# Shaping a minibinder against a RelE/ParE family toxin

Our target is a RelE/ParE family toxin from a type II toxin-antitoxin system in Flavobacteriaceae.

Target sequence: MKYIVEWTLLADASFEDELDFILLKWNNQEVLKFIDLVDQTITTLATGTIQGKVSKKSKIRSFLISKQTTLFFSVDEQNKQIYILLFWNNKSNPKTLKRLLERFE

We start from a helical minibinder of 69 residues: MEELLRRVEAIALRLEREFGDISPEQFETVFDQIRKFAEANPDSSDEELLDFATRFYRAYFGHRRRAAQ

The site is largely helical. The target's F15, L19, L23, L32, I35 and I42 offer nonpolar surface, with acidic D12, E16, D20, D36 and D39 alongside and a neighboring strand running from I4 to W7. Our binder meets it with helices 2 and 3 and the loops that follow them.

Every structure and binding effect we discuss is computed, and nothing is measured. Each round alters the parent sequence, meaning the best design so far, and is judged against it.

## Round 1: Q33R

We begin in the binder's helix 2, where Q33 only grazes the target's E16 and L19. With arginine here, predicted affinity increases, and Q33R joins the parent sequence.

R33 forms salt bridges with the target's E16 and D20, hydrogen-bonds to the E16 backbone and lies against L19. Arginine probably suits the spot because its charged tip reaches the acids while its stem covers the leucine.

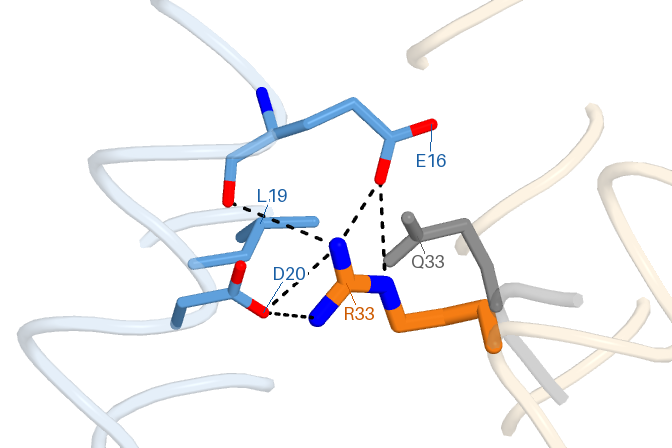
Q33R beside target E16, L19 and D20, with the old side chain gray, the new one orange and target residues blue. Only one of the repeated predictions is pictured each time, with dashes for its possible hydrogen bonds; the text goes by what most predictions agree on, which may be fewer bonds.

## Round 2: K36E

One turn along, the binder's K36 makes a salt bridge with target D20. Reversing its charge is predicted to diminish binding, so the lysine stays.

E36 touches the target's L23 but brings a negative charge close to D20. We have likely traded attraction for repulsion.

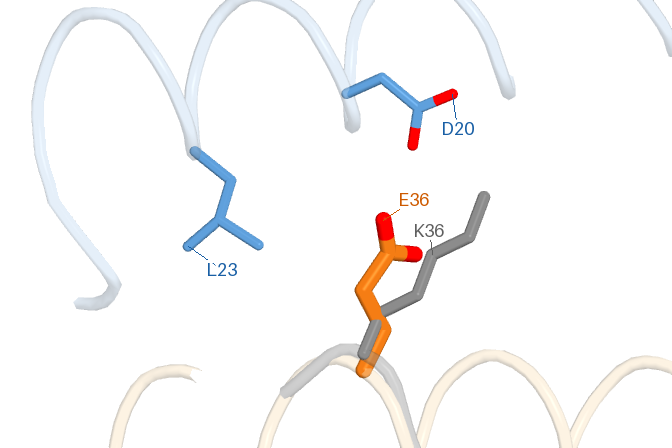
K36E with target D20 and L23.

## Round 3: H63Y

Now move to the loop after helix 3. The binder's H63 hydrogen-bonds to target D39 and T43 and nestles against I42 and T43. The tyrosine variant is expected to be a far weaker binder, and we keep H63.

No reliable bound arrangement emerges, so we cannot inspect new contacts. Perhaps the larger ring cannot fit while reproducing histidine's hydrogen bonds.

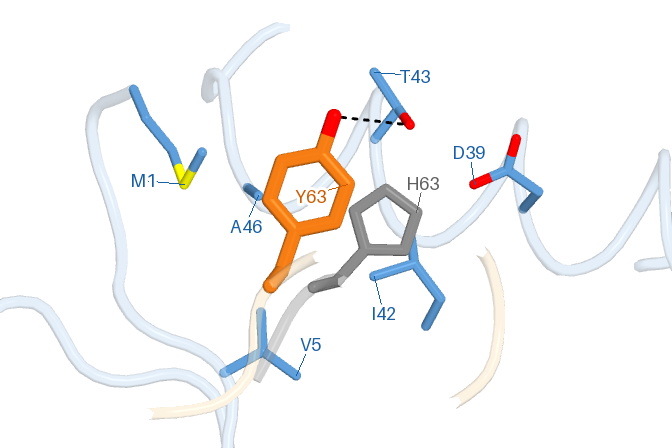
H63Y with nearby target residues, including D39, I42 and T43.

## Round 4: Y60M

In helix 3, the binder's Y60 lies against target W7, D12, F15 and E16, hydrogen-bonding to E16 and the D12 backbone. When methionine replaces it, the modelled interaction gets stronger. We carry Y60M forward.

M60 keeps the contacts with W7, D12 and F15 and makes neither hydrogen bond. A flexible, nonpolar side chain may be enough beside those aromatic rings, and tyrosine's hydroxyl may not repay the cost of shedding water.

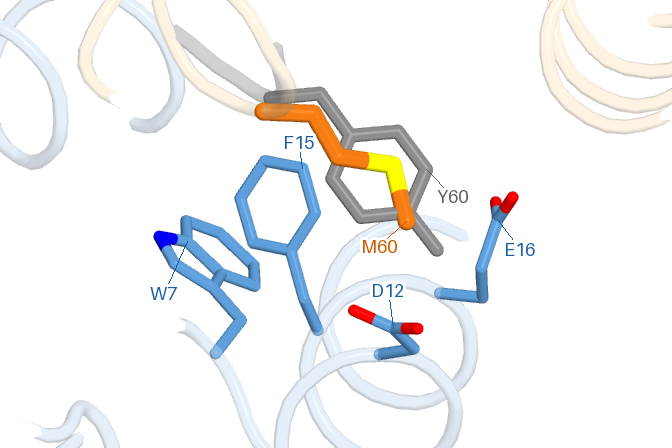
Y60M among target W7, D12, F15 and E16.

## Round 5: R65P

The binder's R65, in the terminal loop, touches I4 on the target's strand and forms a salt bridge with E6. Proline leaves predicted affinity about the same, and the parent sequence is unchanged.

P65 rests against both I4 and E6. Its compact fit or its rigidity may offset the lost salt bridge.

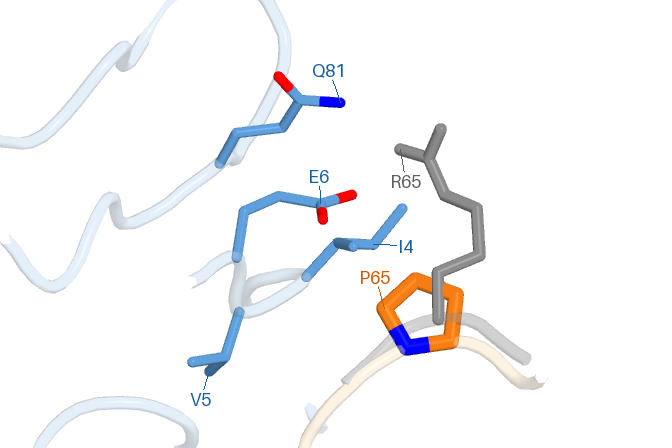
R65P near target I4, V5, E6 and Q81.

## Round 6: K36Y

Back to the binder's K36 and its salt bridge with target D20, this time substituting tyrosine. The result is a poorer predicted binder, which we set aside.

Y36 contacts the target's L23, but the salt bridge is gone, and binder F37 and N41 lose interactions with target N28. Since both an acidic and a neutral replacement fall short, the positive charge itself seems to matter.

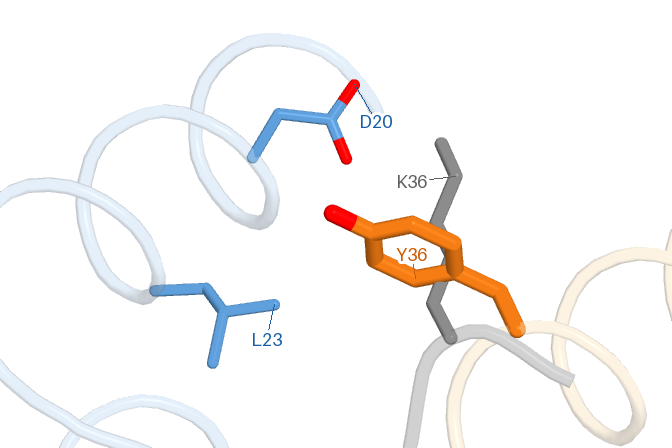
K36Y with target D20 and L23.

## Round 7: R58K

On helix 3, the binder's R58 leans against target D39 and forms a salt bridge with it. Lysine makes little difference to predicted binding, so R58 remains.

K58 hardly reaches D39. That suggests this salt bridge contributes little, although lysine does preserve the charge.

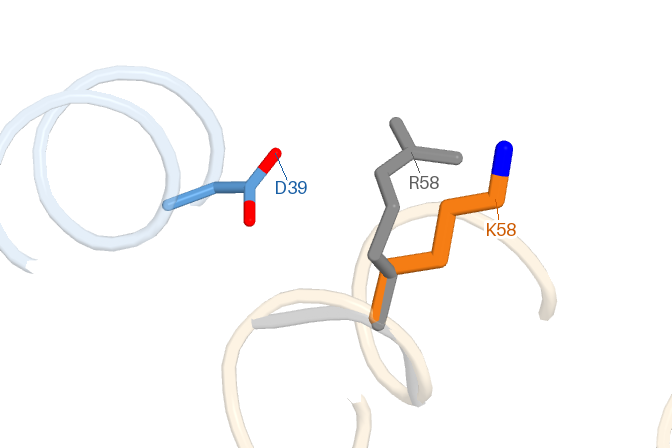
R58K beside target D39.

## Round 8: F56V

The binder's F56 sits amid the target's nonpolar F15, L19 and I35. Shrink it to valine and predicted affinity decreases sharply. We retain the phenylalanine.

The variant has no trustworthy modelled placement on the target. Valine is probably too short to fill this central space, and its branching is also less comfortable in a helix.

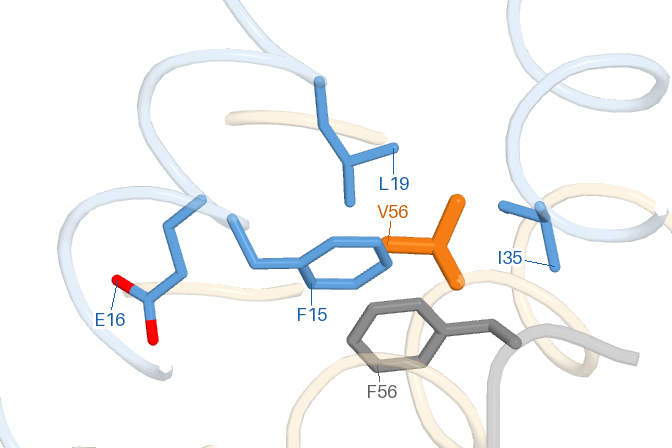
F56V with target F15, E16, L19 and I35.

## Round 9: D43G

The binder's D43 lies in the loop between helices 2 and 3, without lasting contact with the target. With glycine, the modelled interaction is essentially unchanged, as is our parent sequence.

G43 makes no lasting contact either, which plausibly explains the indifference.

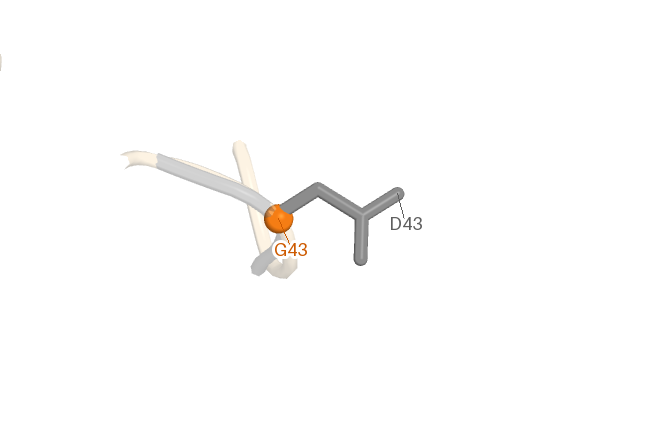
D43G, with no target residue close enough to be drawn.

## Round 10: D32R, R65P and A67P

Here three substitutions arrive together. The binder's D32, in helix 2, and A67, in the terminal loop, have no persistent target contacts, while R65 touches target I4 and pairs with E6. The combination is predicted to boost binding, and all three enter the parent sequence.

R32 forms a salt bridge with target E16, P65 rests against I4 and E6, and P67 stays clear. Binder F37 also gains contact with target L32, while R33 loses its hydrogen bond to the E16 backbone.

Swapping an acid for a base near E16 is an attractive explanation, especially as R65P alone changed little. But the prolines might help by stiffening the loop, and we cannot divide the credit.

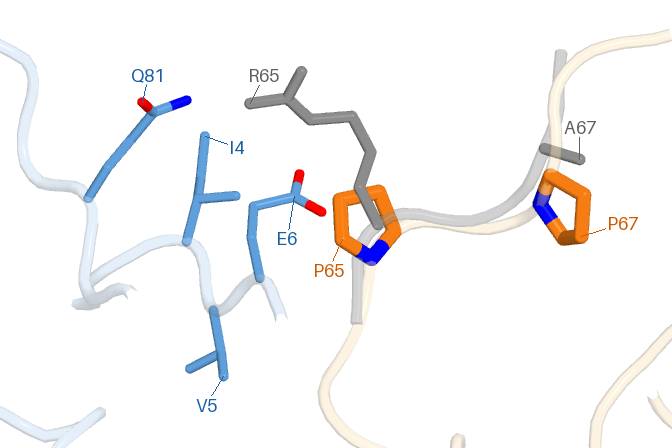
R65P and A67P, with target I4, V5, E6 and Q81.

## Round 11: R32D, R33Q and M60Y

Now we return three binder positions to their starting residues. R32 pairs with target E16, R33 pairs with E16 and D20 while covering L19, and M60 contacts W7, D12 and F15. This variant is a much poorer predicted binder, so the parent sequence stands.

D32 has no lasting partner and Q33 only brushes the target, so the salt bridges from both positions vanish. Y60 hydrogen-bonds to target D12 and E16, evidently without compensating. The result agrees with earlier rounds, though it isolates no single substitution.

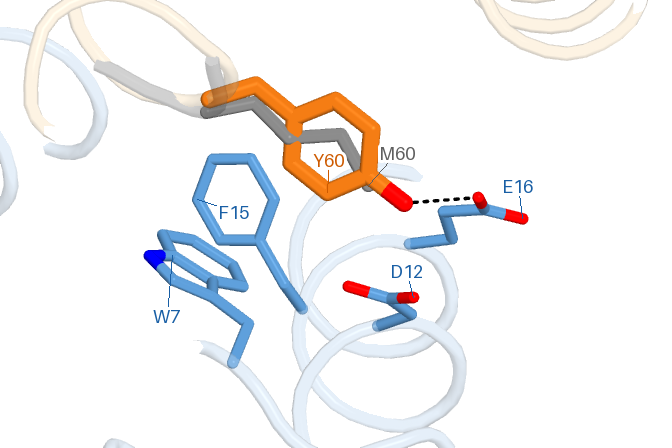
M60Y among target W7, D12, F15 and E16.

## Round 12: R64S

In the terminal loop, the binder's R64 lies along target W7 and forms a salt bridge with D12. The modelled interaction gets weaker with serine, and we keep R64.

S64 finds a hydrogen bond to the backbone of target V5 but gives up both original contacts. It seems a small polar group cannot replace a side chain that both covers a ring and pairs with an acid.

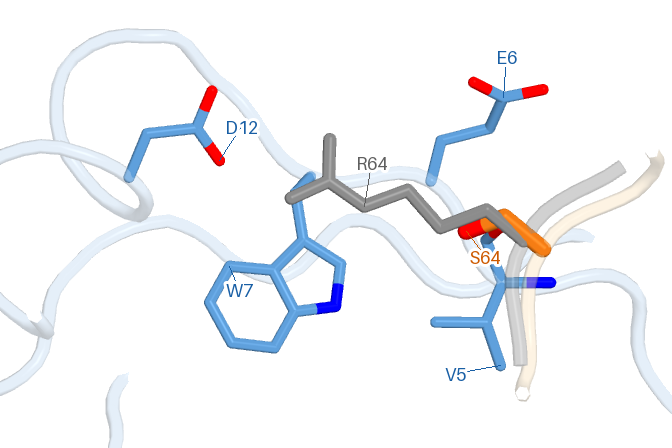
R64S near target V5, E6, W7 and D12.

## Round 13: M60F

We revisit the binder's M60, set against target W7, D12 and F15, with phenylalanine. Predicted affinity holds roughly steady, and methionine stays.

F60 touches the same residues, so an aromatic ring appears acceptable. Because phenylalanine is tyrosine without the hydroxyl, this hints that the hydroxyl was the drawback in round 4.

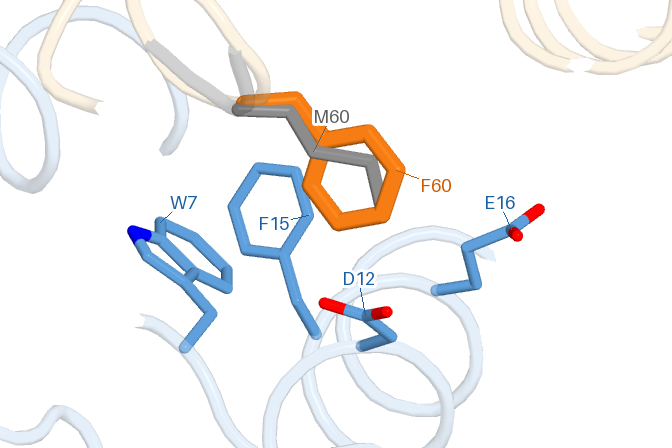
M60F among target W7, D12, F15 and E16.

## Round 14: A40L

Toward the end of helix 2, the binder's small A40 touches target L23. With leucine, the design is expected to be a weaker binder, so A40 is retained.

L40 still contacts L23, but binder F37 loses its backbone hydrogen bond to target N28 and its contact with L32. The extra bulk may nudge the helix away from the surface.

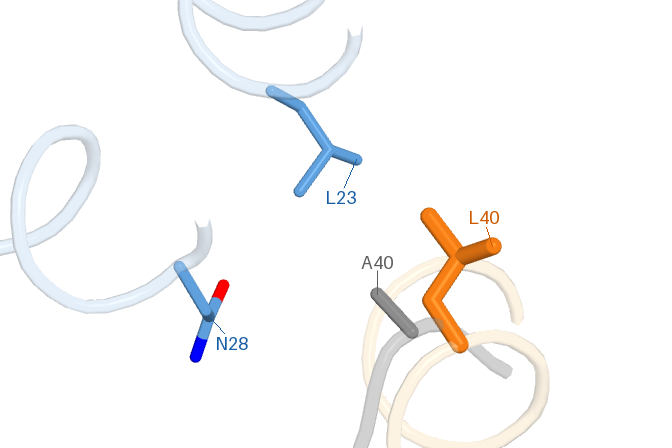
A40L near target L23 and N28.

## Round 15: R58H

Next, histidine replaces the binder's R58, the salt-bridge partner of target D39. The variant is neither a better nor a poorer predicted binder, and we stay with arginine.

H58 touches D39 and hydrogen-bonds to it. Taken with the lysine result, this suggests the position accepts several polar side chains and needs no salt bridge.

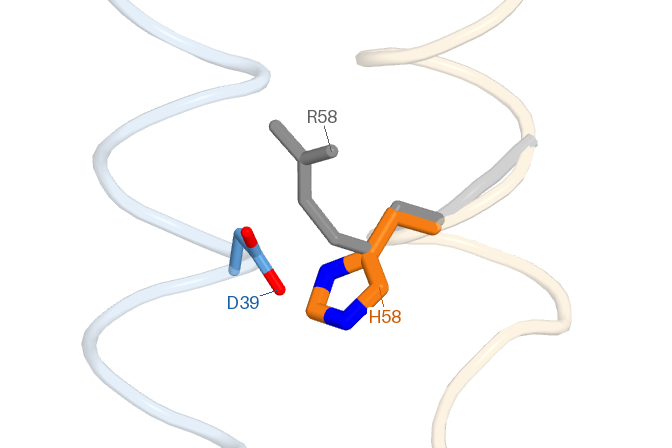
R58H beside target D39.

## Round 16: P65I

The binder's P65 rests against I4 and E6 on the target's strand. On changing it to isoleucine, predicted affinity decreases, and proline stays.

I65 makes no sustained contact with the target. Proline may hold the loop against the strand through its shape, and arginine through its salt bridge, whereas isoleucine apparently does neither.

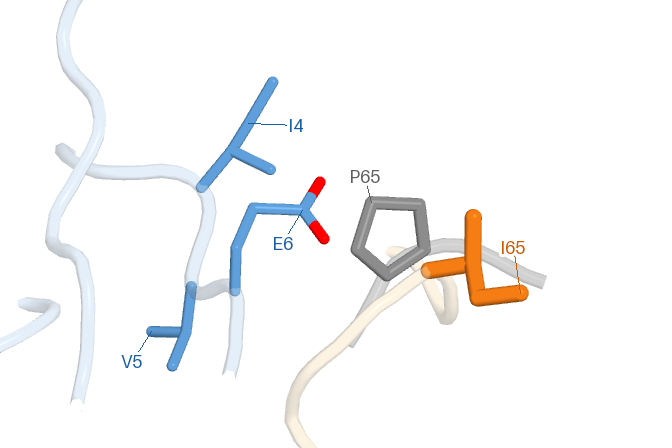
P65I near target I4, V5 and E6.

## The resulting design

The best design comes from round 10 and carries D32R, Q33R, Y60M, R65P and A67P. It is expected to be a much stronger binder than the start, and its interface is modelled with confidence.

Final sequence: MEELLRRVEAIALRLEREFGDISPEQFETVFRRIRKFAEANPDSSDEELLDFATRFYRAMFGHRPRPAQ

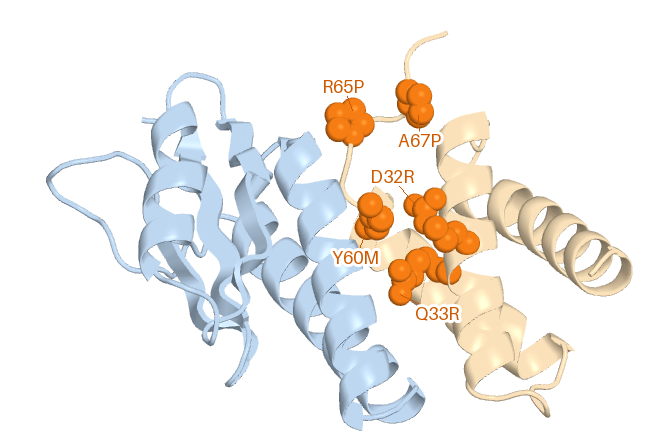
The whole final complex, with the target pale blue, the binder pale orange and side chains that differ from the start as orange spheres.

## What this target wants

The predictions favor a nonpolar center bordered by positive charge. At the center, they favor the binder's large F56 against target F15, L19 and I35, and methionine or phenylalanine at position 60 against W7 and F15. Binder F37 and F52 extend this surface over target L32, though neither was varied.

Around it, they favor binder R33 and K36 facing target E16 and D20, and R64 spanning W7 and D12. R32 fits that pattern, although it was never changed alone. They also favor histidine at binder position 63, a small residue at 40, and proline or arginine at 65, while positions 43 and 58 tolerate the substitutions tried.

Finally, the predictions argue against shrinking binder F56 or R64, adding bulk at 40, removing the positive charge at 36, or placing tyrosine at 60 or 63 or isoleucine at 65.